# Fitting an antibody to a surface of oil and charge

A site that puts hydrophobic side chains beside charged ones poses two problems at once. A binder has to cover the nonpolar surface closely, and it has to compensate any polar group that it takes out of water. The target here, ADP-ribosyl-(dinitrogen reductase) hydrolase, presents such a site, with leucine and phenylalanine near an adjacent arginine and glutamate.

Target sequence: MAQSATPNLQISPSVQQKLAGKKPPVKQDEILQCFANREGKFLLDTREDHKSDPPTRWFIAETNFGRKLKIAFIPRGAVVTIRTAYDPNDDELRIYNKHGMQTN

Starting antibody Fv: VH: EVQLVQSGAEVKKPGSSVKVSCKASGGILVIFVLSWVRQAPGQGLEWMGVIIGLDGKTNYAQKFQGRVTITADESTSTAYMELSSLRSEDTAVYYCARARRKYGVIKSWGQGTLVTVSS VL: NFMLTQPHSVSESPGKTVTISCTRSSGSIGKEPVQWYQQRPGSAPTTVIYEKKKRRSGVPDRFSGSIDSSSNSASLTISGLKTEDEADYYCQSRLDSSYYSVFGGGTKLTVL

Predicted starting complex, target first:
Amino acid sequence: MAQSATPNLQISPSVQQKLAGKKPPVKQDEILQCFANREGKFLLDTREDHKSDPPTRWFIAETNFGRKLKIAFIPRGAVVTIRTAYDPNDDELRIYNKHGMQTN
Amino acid sequence: EVQLVQSGAEVKKPGSSVKVSCKASGGILVIFVLSWVRQAPGQGLEWMGVIIGLDGKTNYAQKFQGRVTITADESTSTAYMELSSLRSEDTAVYYCARARRKYGVIKSWGQGTLVTVSS
Amino acid sequence: NFMLTQPHSVSESPGKTVTISCTRSSGSIGKEPVQWYQQRPGSAPTTVIYEKKKRRSGVPDRFSGSIDSSSNSASLTISGLKTEDEADYYCQSRLDSSYYSVFGGGTKLTVL
């Protein structure tokens, strides 16, 4: 599908399938909107079972229509690789508000 | 902490072009929404345009359409604003600014680049 | 298309309170929240208030923002004026969910 229309954002076929399976599904345009609308900073994903080089980063932001998404990604030079994106639960929102929304 | 560091002052002749650079240090340029704003001597702030790093799309103020080109080189974490067909009224300080699409909030500003257009 | 109109200048004595207005010519002031930027002479602007009334980290709580829907305006209020507050102040708002930004004409604050 239209992954190649956005040269600096990469979503693998397996991740595309995972995003399509979310309820409601998460579209690439929503991910782009969240990056553009981001108010807070990126946090590191320090999960014990998932290590990456460079480390996975995450944030919570809104789409242009108010849907809140948690976006997990790996930056590699000029390219951003999406690991997952979904509607955050209340604990994730609280954590991000406490740690990701400082200062601005 | 992201810093926006711009190229140095320039003196240009009417009819020429200028290309101002804006290097993002401590951050990931491709993720940014980057605006350009200018300020003529003794005047206010004037929005010129924007580039959205992830999709590469640009939007320009109508006043500058056809004369301004905003680009980004992600390999060097540097954005550029090129203004062509310069006139004396283009004499200004040019700022790059990290923006957020939601409500148009500018989160941080470059230090500014003075461009003087004189005959 | 719309304009943001600010008074050209305001002045007040140290310790007093000043209010800088920003009136929107068309569309609702409440739909696209207003930002405020401070620019000291020779310096780049800095953000002081965003999203109507949120202060940027490090900005004293004597700076506050408000809106008045009936006059279609936003206001920046600075209480307990200090000489260091002497600067130019710009309001700014986005055009209708676009990326396009509009700045007010700026207000020179003099602290006498």

All structures and binding changes here are computational predictions, and none is confirmed by measurement. Residues are numbered sequentially along each chain, not by an antibody scheme. Each candidate is made from the best design so far, called the parent sequence, and compared with it.

## The heavy-chain loops and the light-chain rim

The first candidate combines heavy-chain Leu54Phe + light-chain Tyr50His + light-chain Glu51Asp. The leucine, in CDR-H2, rests against target Asn8, Leu9, Leu32, Phe35 and Val80. The tyrosine hydrogen-bonds to target Asn104, and the glutamate lies near the like charge of target Glu39.

Against the parent sequence, the combination lowers predicted affinity. Phenylalanine keeps the same neighbours, but histidine finds no steady partner, aspartate preserves the repulsion, and heavy-chain Gly53 loses its backbone hydrogen bond to target Asn8. Either lost bond could contribute.

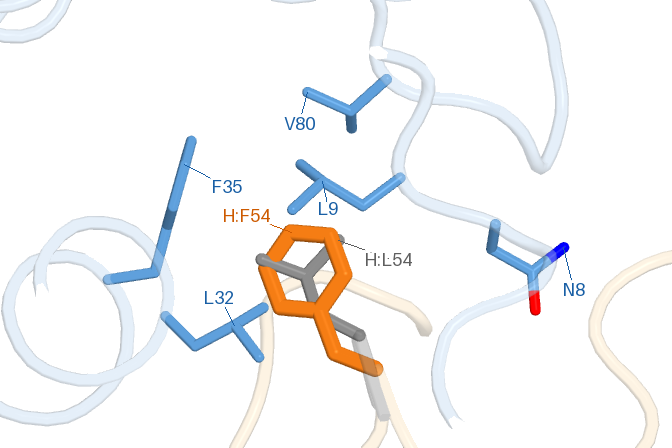
Heavy-chain Leu54Phe, with the old side chain gray, the new one orange, and target Asn8, Leu9, Leu32, Phe35 and Val80 blue. These views use one predicted model apiece and draw its polar contacts as dashes; the text counts only contacts that most of the models share.

Heavy-chain Ile28Phe + Val30Tyr + Leu54Phe pairs the same leucine replacement with two changes in CDR-H1, where the isoleucine touches target Pro75 and the valine target Asn8. The prediction flags a large drop in affinity. No reliable bound arrangement emerges, so crowding by the three rings is only a guess.

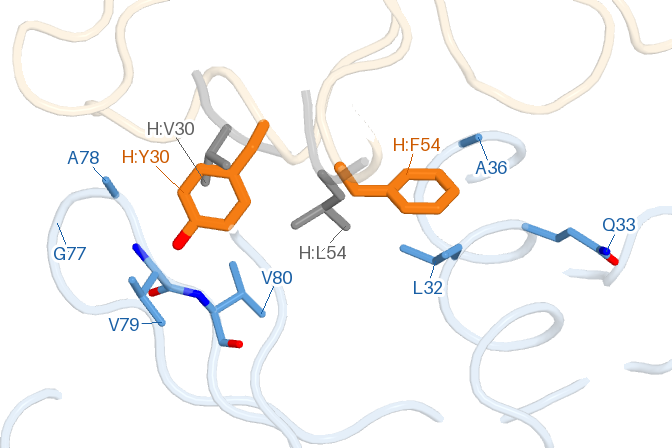
Heavy-chain Leu54Phe + Val30Tyr laid onto the parent's pose, near target Leu32, Ala36 and Gly77 through Val80.

Heavy-chain Arg100Asn changes a CDR-H3 residue that lies along target Asn37, Arg38 and Glu39 and forms a salt bridge with the last. Predicted affinity for this variant goes down sharply. Its placement is too uncertain to read contacts from, but asparagine may be too short and polar to replace the arginine's hydrocarbon stem.

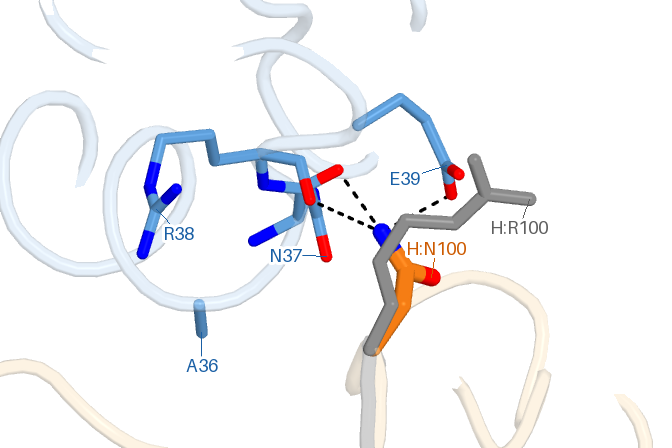
Heavy-chain Arg100Asn beside target Ala36, Asn37, Arg38 and Glu39.

Heavy-chain Val30Gln + Gly53Thr + Lys107Tyr spans all three loops. The valine and glycine both meet target Asn8, while the lysine sits near target Arg38 and hydrogen-bonds to the backbone of target Glu39. With these mutations introduced, binding is expected to weaken greatly. The complex cannot be modelled with confidence, leaving the cause open.

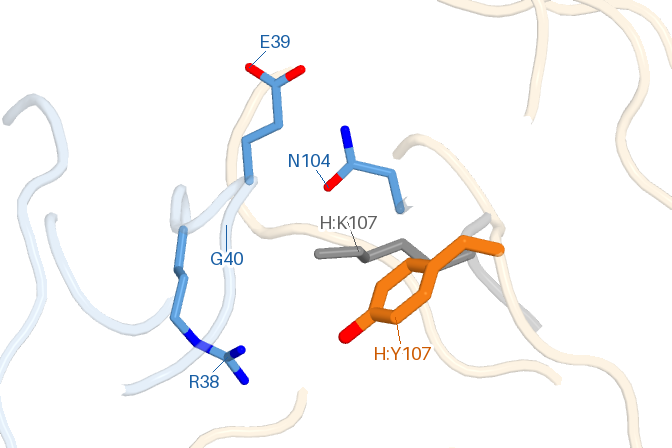
Heavy-chain Lys107Tyr laid onto the parent's pose, near target Arg38, Glu39, Gly40 and Asn104.

## Around the target helix

Heavy-chain Arg101Met replaces an arginine that contacts target Ala36 and Asn37 on a helix and hydrogen-bonds to target Asn64. The predicted effect on affinity is beneficial, and the mutation joins the parent sequence.

Methionine keeps a backbone hydrogen bond with target Ala36, adds one to target Asn37, and reaches target Leu32 and Gln33. Heavy-chain Asp55 also settles against that leucine. A flexible, nonpolar chain probably suits this helix face better than a charged one.

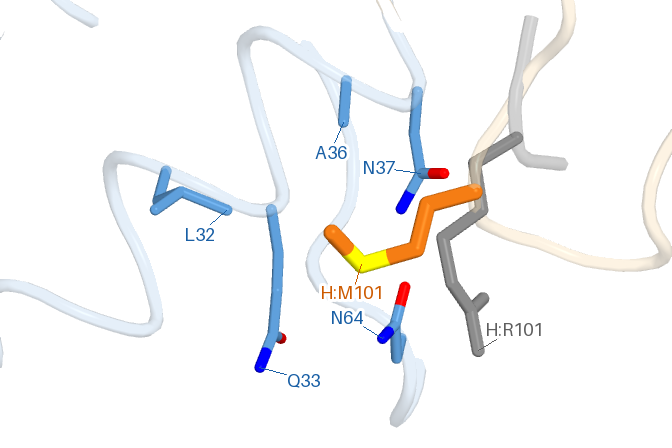
Heavy-chain Arg101Met with target Leu32, Gln33, Ala36, Asn37 and Asn64.

In heavy-chain Ile28Gly + Asp55Trp + Lys102Leu, the outgoing isoleucine grazes target Pro75 and Gly77, the aspartate leans on target Leu32, and the lysine forms a salt bridge with target Glu62. Relative to the parent sequence, computed affinity falls steeply. There is no dependable structure to explain why, although leucine cannot supply that charge pair.

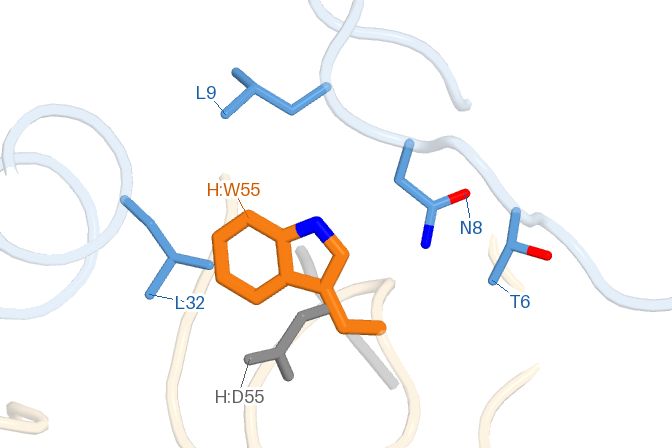
Heavy-chain Asp55Trp laid onto the parent's pose, near target Thr6, Asn8, Leu9 and Leu32.

Heavy-chain Val30Tyr now appears alone, enlarging the residue beside target Asn8. The prediction points to lower affinity. Tyrosine adds contacts with target Ala78, Val79 and Val80 and hydrogen-bonds to the nearby backbone, but heavy-chain Leu54 loses touch with target Leu9. The contacts do not clearly explain the decline; accommodating the ring may cost more than it returns.

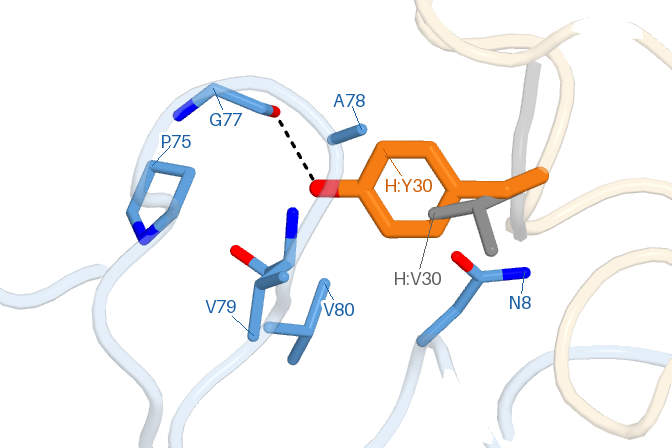
Heavy-chain Val30Tyr with target Asn8, Pro75 and Gly77 through Val80.

Heavy-chain Arg100Leu removes the arginine's salt bridge with target Glu39 and its current hydrogen bond to the backbone of target Asn37. Predicted affinity goes up, and the mutation is carried forward.

Leucine nestles against both residues, while target Glu39 gains a salt bridge with heavy-chain Lys107 and a hydrogen bond from light-chain Tyr50. Taken with the asparagine result, this suggests that the position needs nonpolar bulk and that neighbours can satisfy the charge.

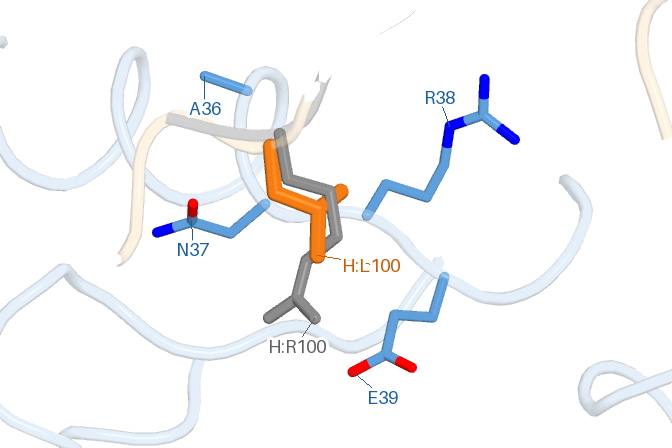
Heavy-chain Arg100Leu beside target Ala36, Asn37, Arg38 and Glu39.

Heavy-chain Met101Trp alters the side chain spanning target Leu32, Gln33, Ala36 and Asn64. With tryptophan in place, binding is expected to weaken. The helix contacts and backbone bonds survive, but the contact with target Asn64 goes. A rigid ring may follow this surface less well than methionine.

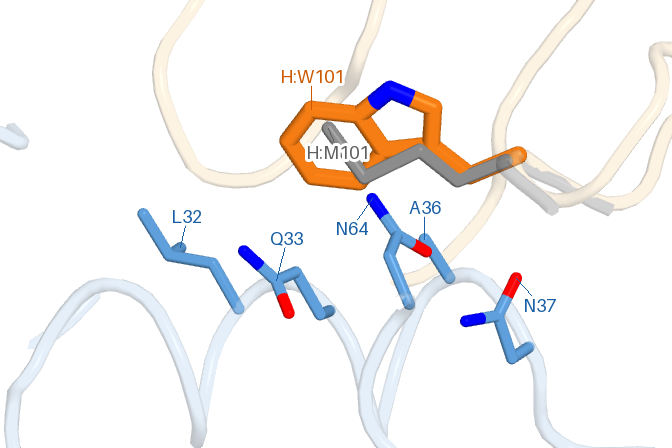
Heavy-chain Met101Trp with target Leu32, Gln33, Ala36, Asn37 and Asn64.

Heavy-chain Asp55Leu changes a residue that now touches target Thr6 and Leu32. Essentially no effect on affinity is predicted, and the parent sequence stays. The new side chain only brushes target Leu32, and heavy-chain Gly53 and Met101 lose some contacts. The added hydrocarbon apparently finds little to cover.

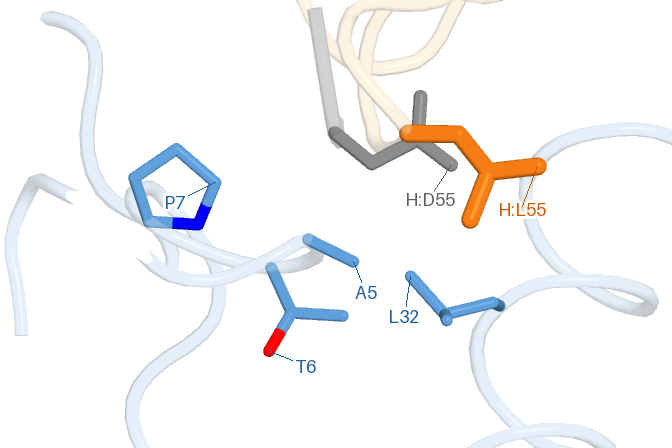
Heavy-chain Asp55Leu near target Ala5, Thr6, Pro7 and Leu32.

Heavy-chain Arg98Glu reverses a positive charge that sits near target Arg38 and hydrogen-bonds to its backbone. Compared with the parent sequence, it lowers modelled affinity. Glutamate does form a salt bridge with target Arg38, but heavy-chain Lys107 now lies near that arginine, and heavy-chain Asp55 and Met101 both leave target Leu32. The lost packing may outweigh the new pair.

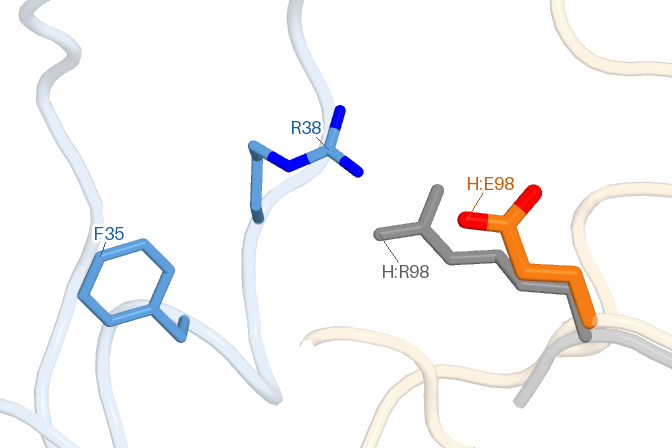
Heavy-chain Arg98Glu with target Phe35 and Arg38.

Heavy-chain Asp55Ser + Leu100Val + Lys102Thr shortens three side chains: the aspartate on target Thr6 and Leu32, the leucine on target Asn37 and Glu39, and the lysine paired with target Glu62. The calculation signals a large loss of affinity. Threonine hydrogen-bonds to target Asn37, but serine merely skims target Ala5, valine misses target Glu39, and the salt bridges to both target glutamates vanish. Insufficient reach is a plausible shared cause.

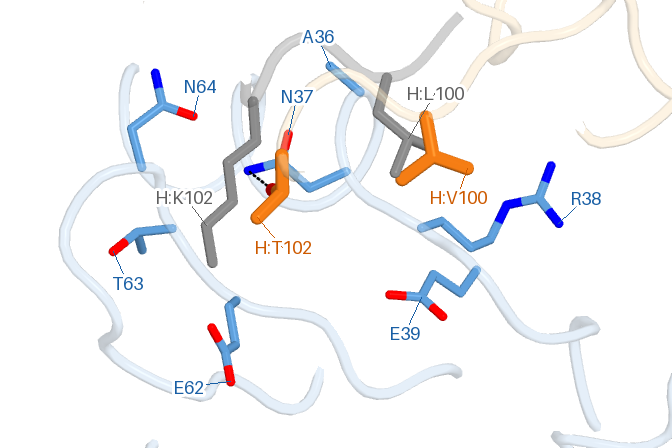
Heavy-chain Lys102Thr + Leu100Val near target Asn37, Glu39, Glu62 and Asn64.

## The phenylalanine patch

Heavy-chain Ile31Leu + Leu54Arg + Asp55Asn involves the hydrophobic part of the site. The isoleucine touches target Phe35 and Phe42, the leucine target Asn8, Leu32 and Phe35, and the aspartate target Thr6 and Leu32.

Predicted affinity goes far down. The antibody shifts, with the new arginine pairing with target Asp29, the new leucine retaining only target Phe35, and the asparagine left without a steady partner. A charge is probably a poor occupant of this nonpolar spot, though its effect is not isolated.

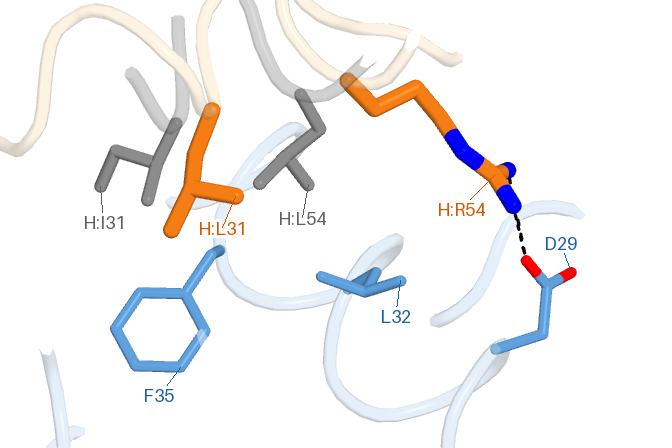
Heavy-chain Leu54Arg + Ile31Leu, with the parent laid onto the new pose, near target Asp29, Leu32 and Phe35.

Heavy-chain Ile31Thr + Phe32Ala + Asp55Asn changes the same isoleucine and aspartate, plus a phenylalanine in glancing contact with target Arg38. With all three introduced, binding is expected to improve, and this candidate becomes the parent sequence.

Threonine and asparagine keep their predecessors' partners, alanine makes no lasting contact, and heavy-chain Ile28 gains target Phe42. Smaller side chains may let CDR-H1 sit closer, but no single mutation can take the credit.

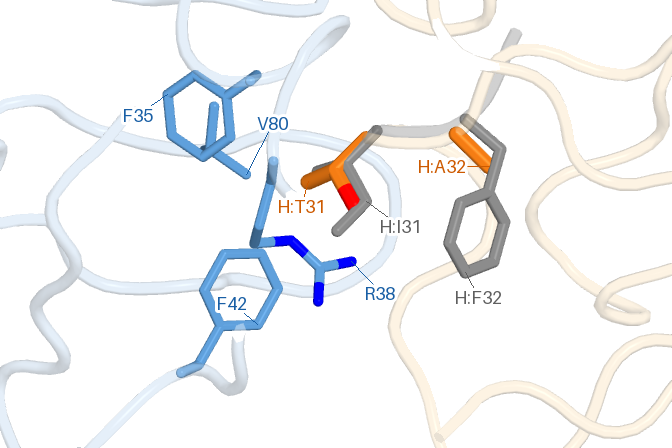
Heavy-chain Ile31Thr + Phe32Ala with target Phe35, Arg38, Phe42 and Val80.

Heavy-chain Ile28Phe + Val30Tyr + Thr31Phe stays within that loop. The isoleucine lies against target Phe42, Phe73 and Pro75, the valine against target Asn8 and Ala78, and the threonine against target Phe35 and Phe42. The predicted effect is strongly detrimental. Each ring finds a contact, but the antibody moves and CDR-H2 loses its backbone hydrogen bonds to target Asn8. The combined bulk probably prevents the earlier fit.

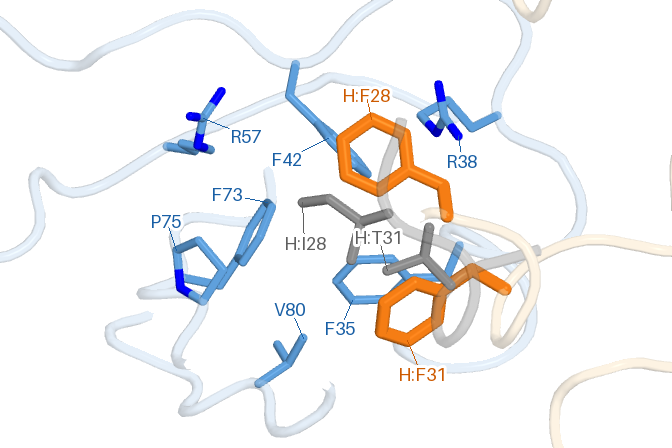
Heavy-chain Ile28Phe + Thr31Phe among target Phe35, Phe42, Phe73, Pro75 and Val80.

Heavy-chain Leu54Ser replaces the leucine that covers target Leu32 and Phe35 and shares a backbone hydrogen bond with target Asn8. Against the parent sequence, it greatly lowers predicted affinity. Serine scarcely reaches target Thr6 and Leu32, and the binder shifts, shedding several CDR-H1 contacts. This single change suggests that the leucine anchors more than its own loop.

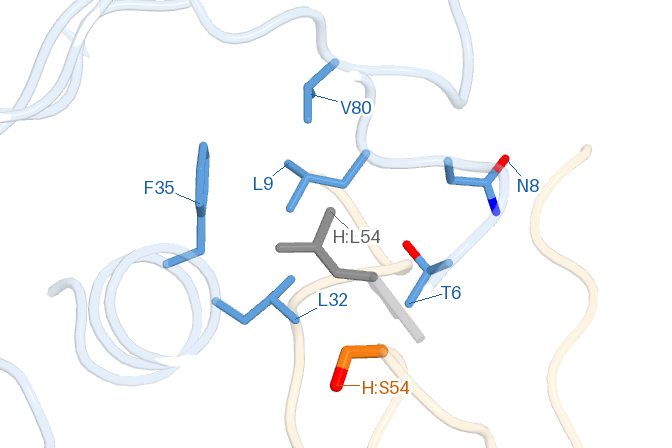
Heavy-chain Leu54Ser with target Thr6, Asn8, Leu9, Leu32, Phe35 and Val80.

## From the helix to target Glu39

The next candidate is heavy-chain Ile52Leu + heavy-chain Leu54Asp + light-chain Tyr50Arg. The isoleucine lightly touches target Leu32, the leucine sits on target Asn8, Leu32 and Phe35, and the tyrosine hydrogen-bonds to target Glu39.

The prediction marks affinity as much lower. Arginine forms a salt bridge with target Glu39, but the pose changes, the new leucine has no stable contact, and aspartate keeps only target Leu32. Loss of the hydrophobic anchor is a likely contributor.

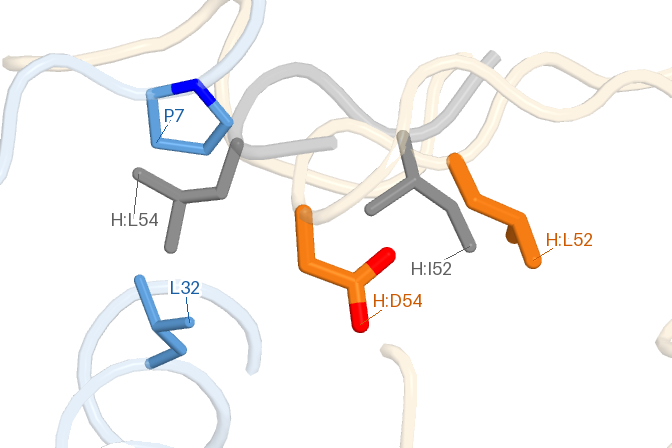
Heavy-chain Leu54Asp + Ile52Leu, with the parent laid onto the new pose, near target Pro7 and Leu32.

Heavy-chain Lys107Asp reverses the charge that pairs with target Glu39. Predicted affinity goes down. Aspartate makes no steady target contact, and heavy-chain Lys102 loses its packing against target Asn37. The missing salt bridge is the simplest explanation.

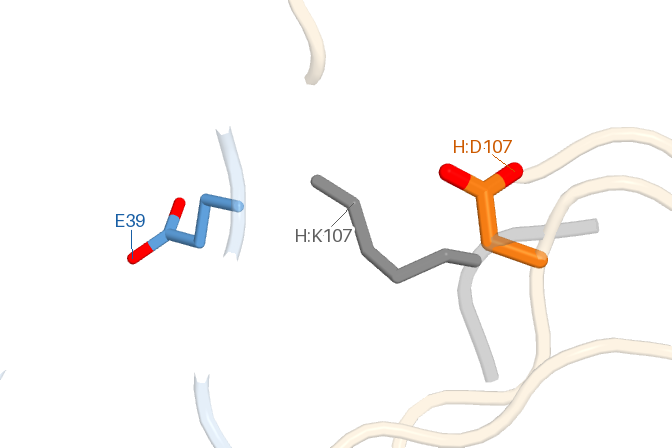
Heavy-chain Lys107Asp and target Glu39.

## What the site asks of a binder

The best design carries heavy-chain Ile31Thr + Phe32Ala + Asp55Asn + Arg100Leu + Arg101Met, with the light chain unchanged. It is predicted to bind far better than the starting antibody, and its interface is modelled with confidence.

Final sequence: VH: EVQLVQSGAEVKKPGSSVKVSCKASGGILVTAVLSWVRQAPGQGLEWMGVIIGLNGKTNYAQKFQGRVTITADESTSTAYMELSSLRSEDTAVYYCARALMKYGVIKSWGQGTLVTVSS VL: NFMLTQPHSVSESPGKTVTISCTRSSGSIGKEPVQWYQQRPGSAPTTVIYEKKKRRSGVPDRFSGSIDSSSNSASLTISGLKTEDEADYYCQSRLDSSYYSVFGGGTKLTVL

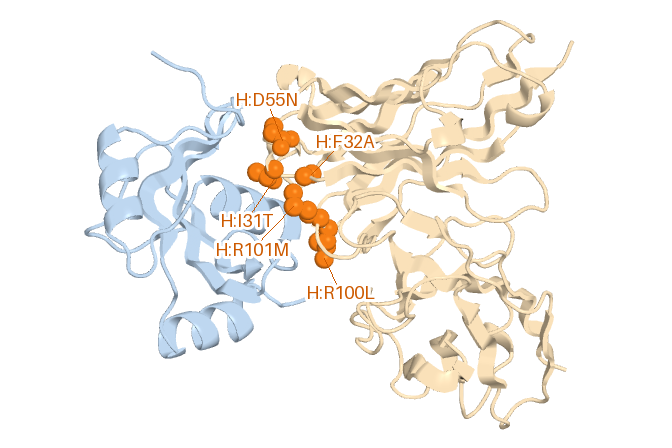
The final complex, with the target pale blue, the binder pale orange, and side chains that differ from the start as orange spheres.

The predictions favor medium-sized nonpolar side chains around the target helix: heavy-chain Leu54 on target Leu32 and Phe35, flexible heavy-chain Met101 along the helix face, and heavy-chain Leu100 against target Asn37 and Glu39. Over the target's phenylalanines they favor a compact CDR-H1, with heavy-chain Ile28 and Val30 retained. Heavy-chain Thr31, Ala32 and Asn55 are supported only as a set.

At the charged edge, the favored design pairs heavy-chain Lys107 with target Glu39 and keeps heavy-chain Arg98 on the backbone of target Arg38. It also pairs heavy-chain Lys102 with target Glu62, though that lysine is never changed alone.

The predictions argue against loading CDR-H1 with aromatic rings, placing tryptophan at heavy-chain position 101, putting small polar residues at heavy-chain positions 54 or 100, and gaining a salt bridge at the expense of packing on the helix.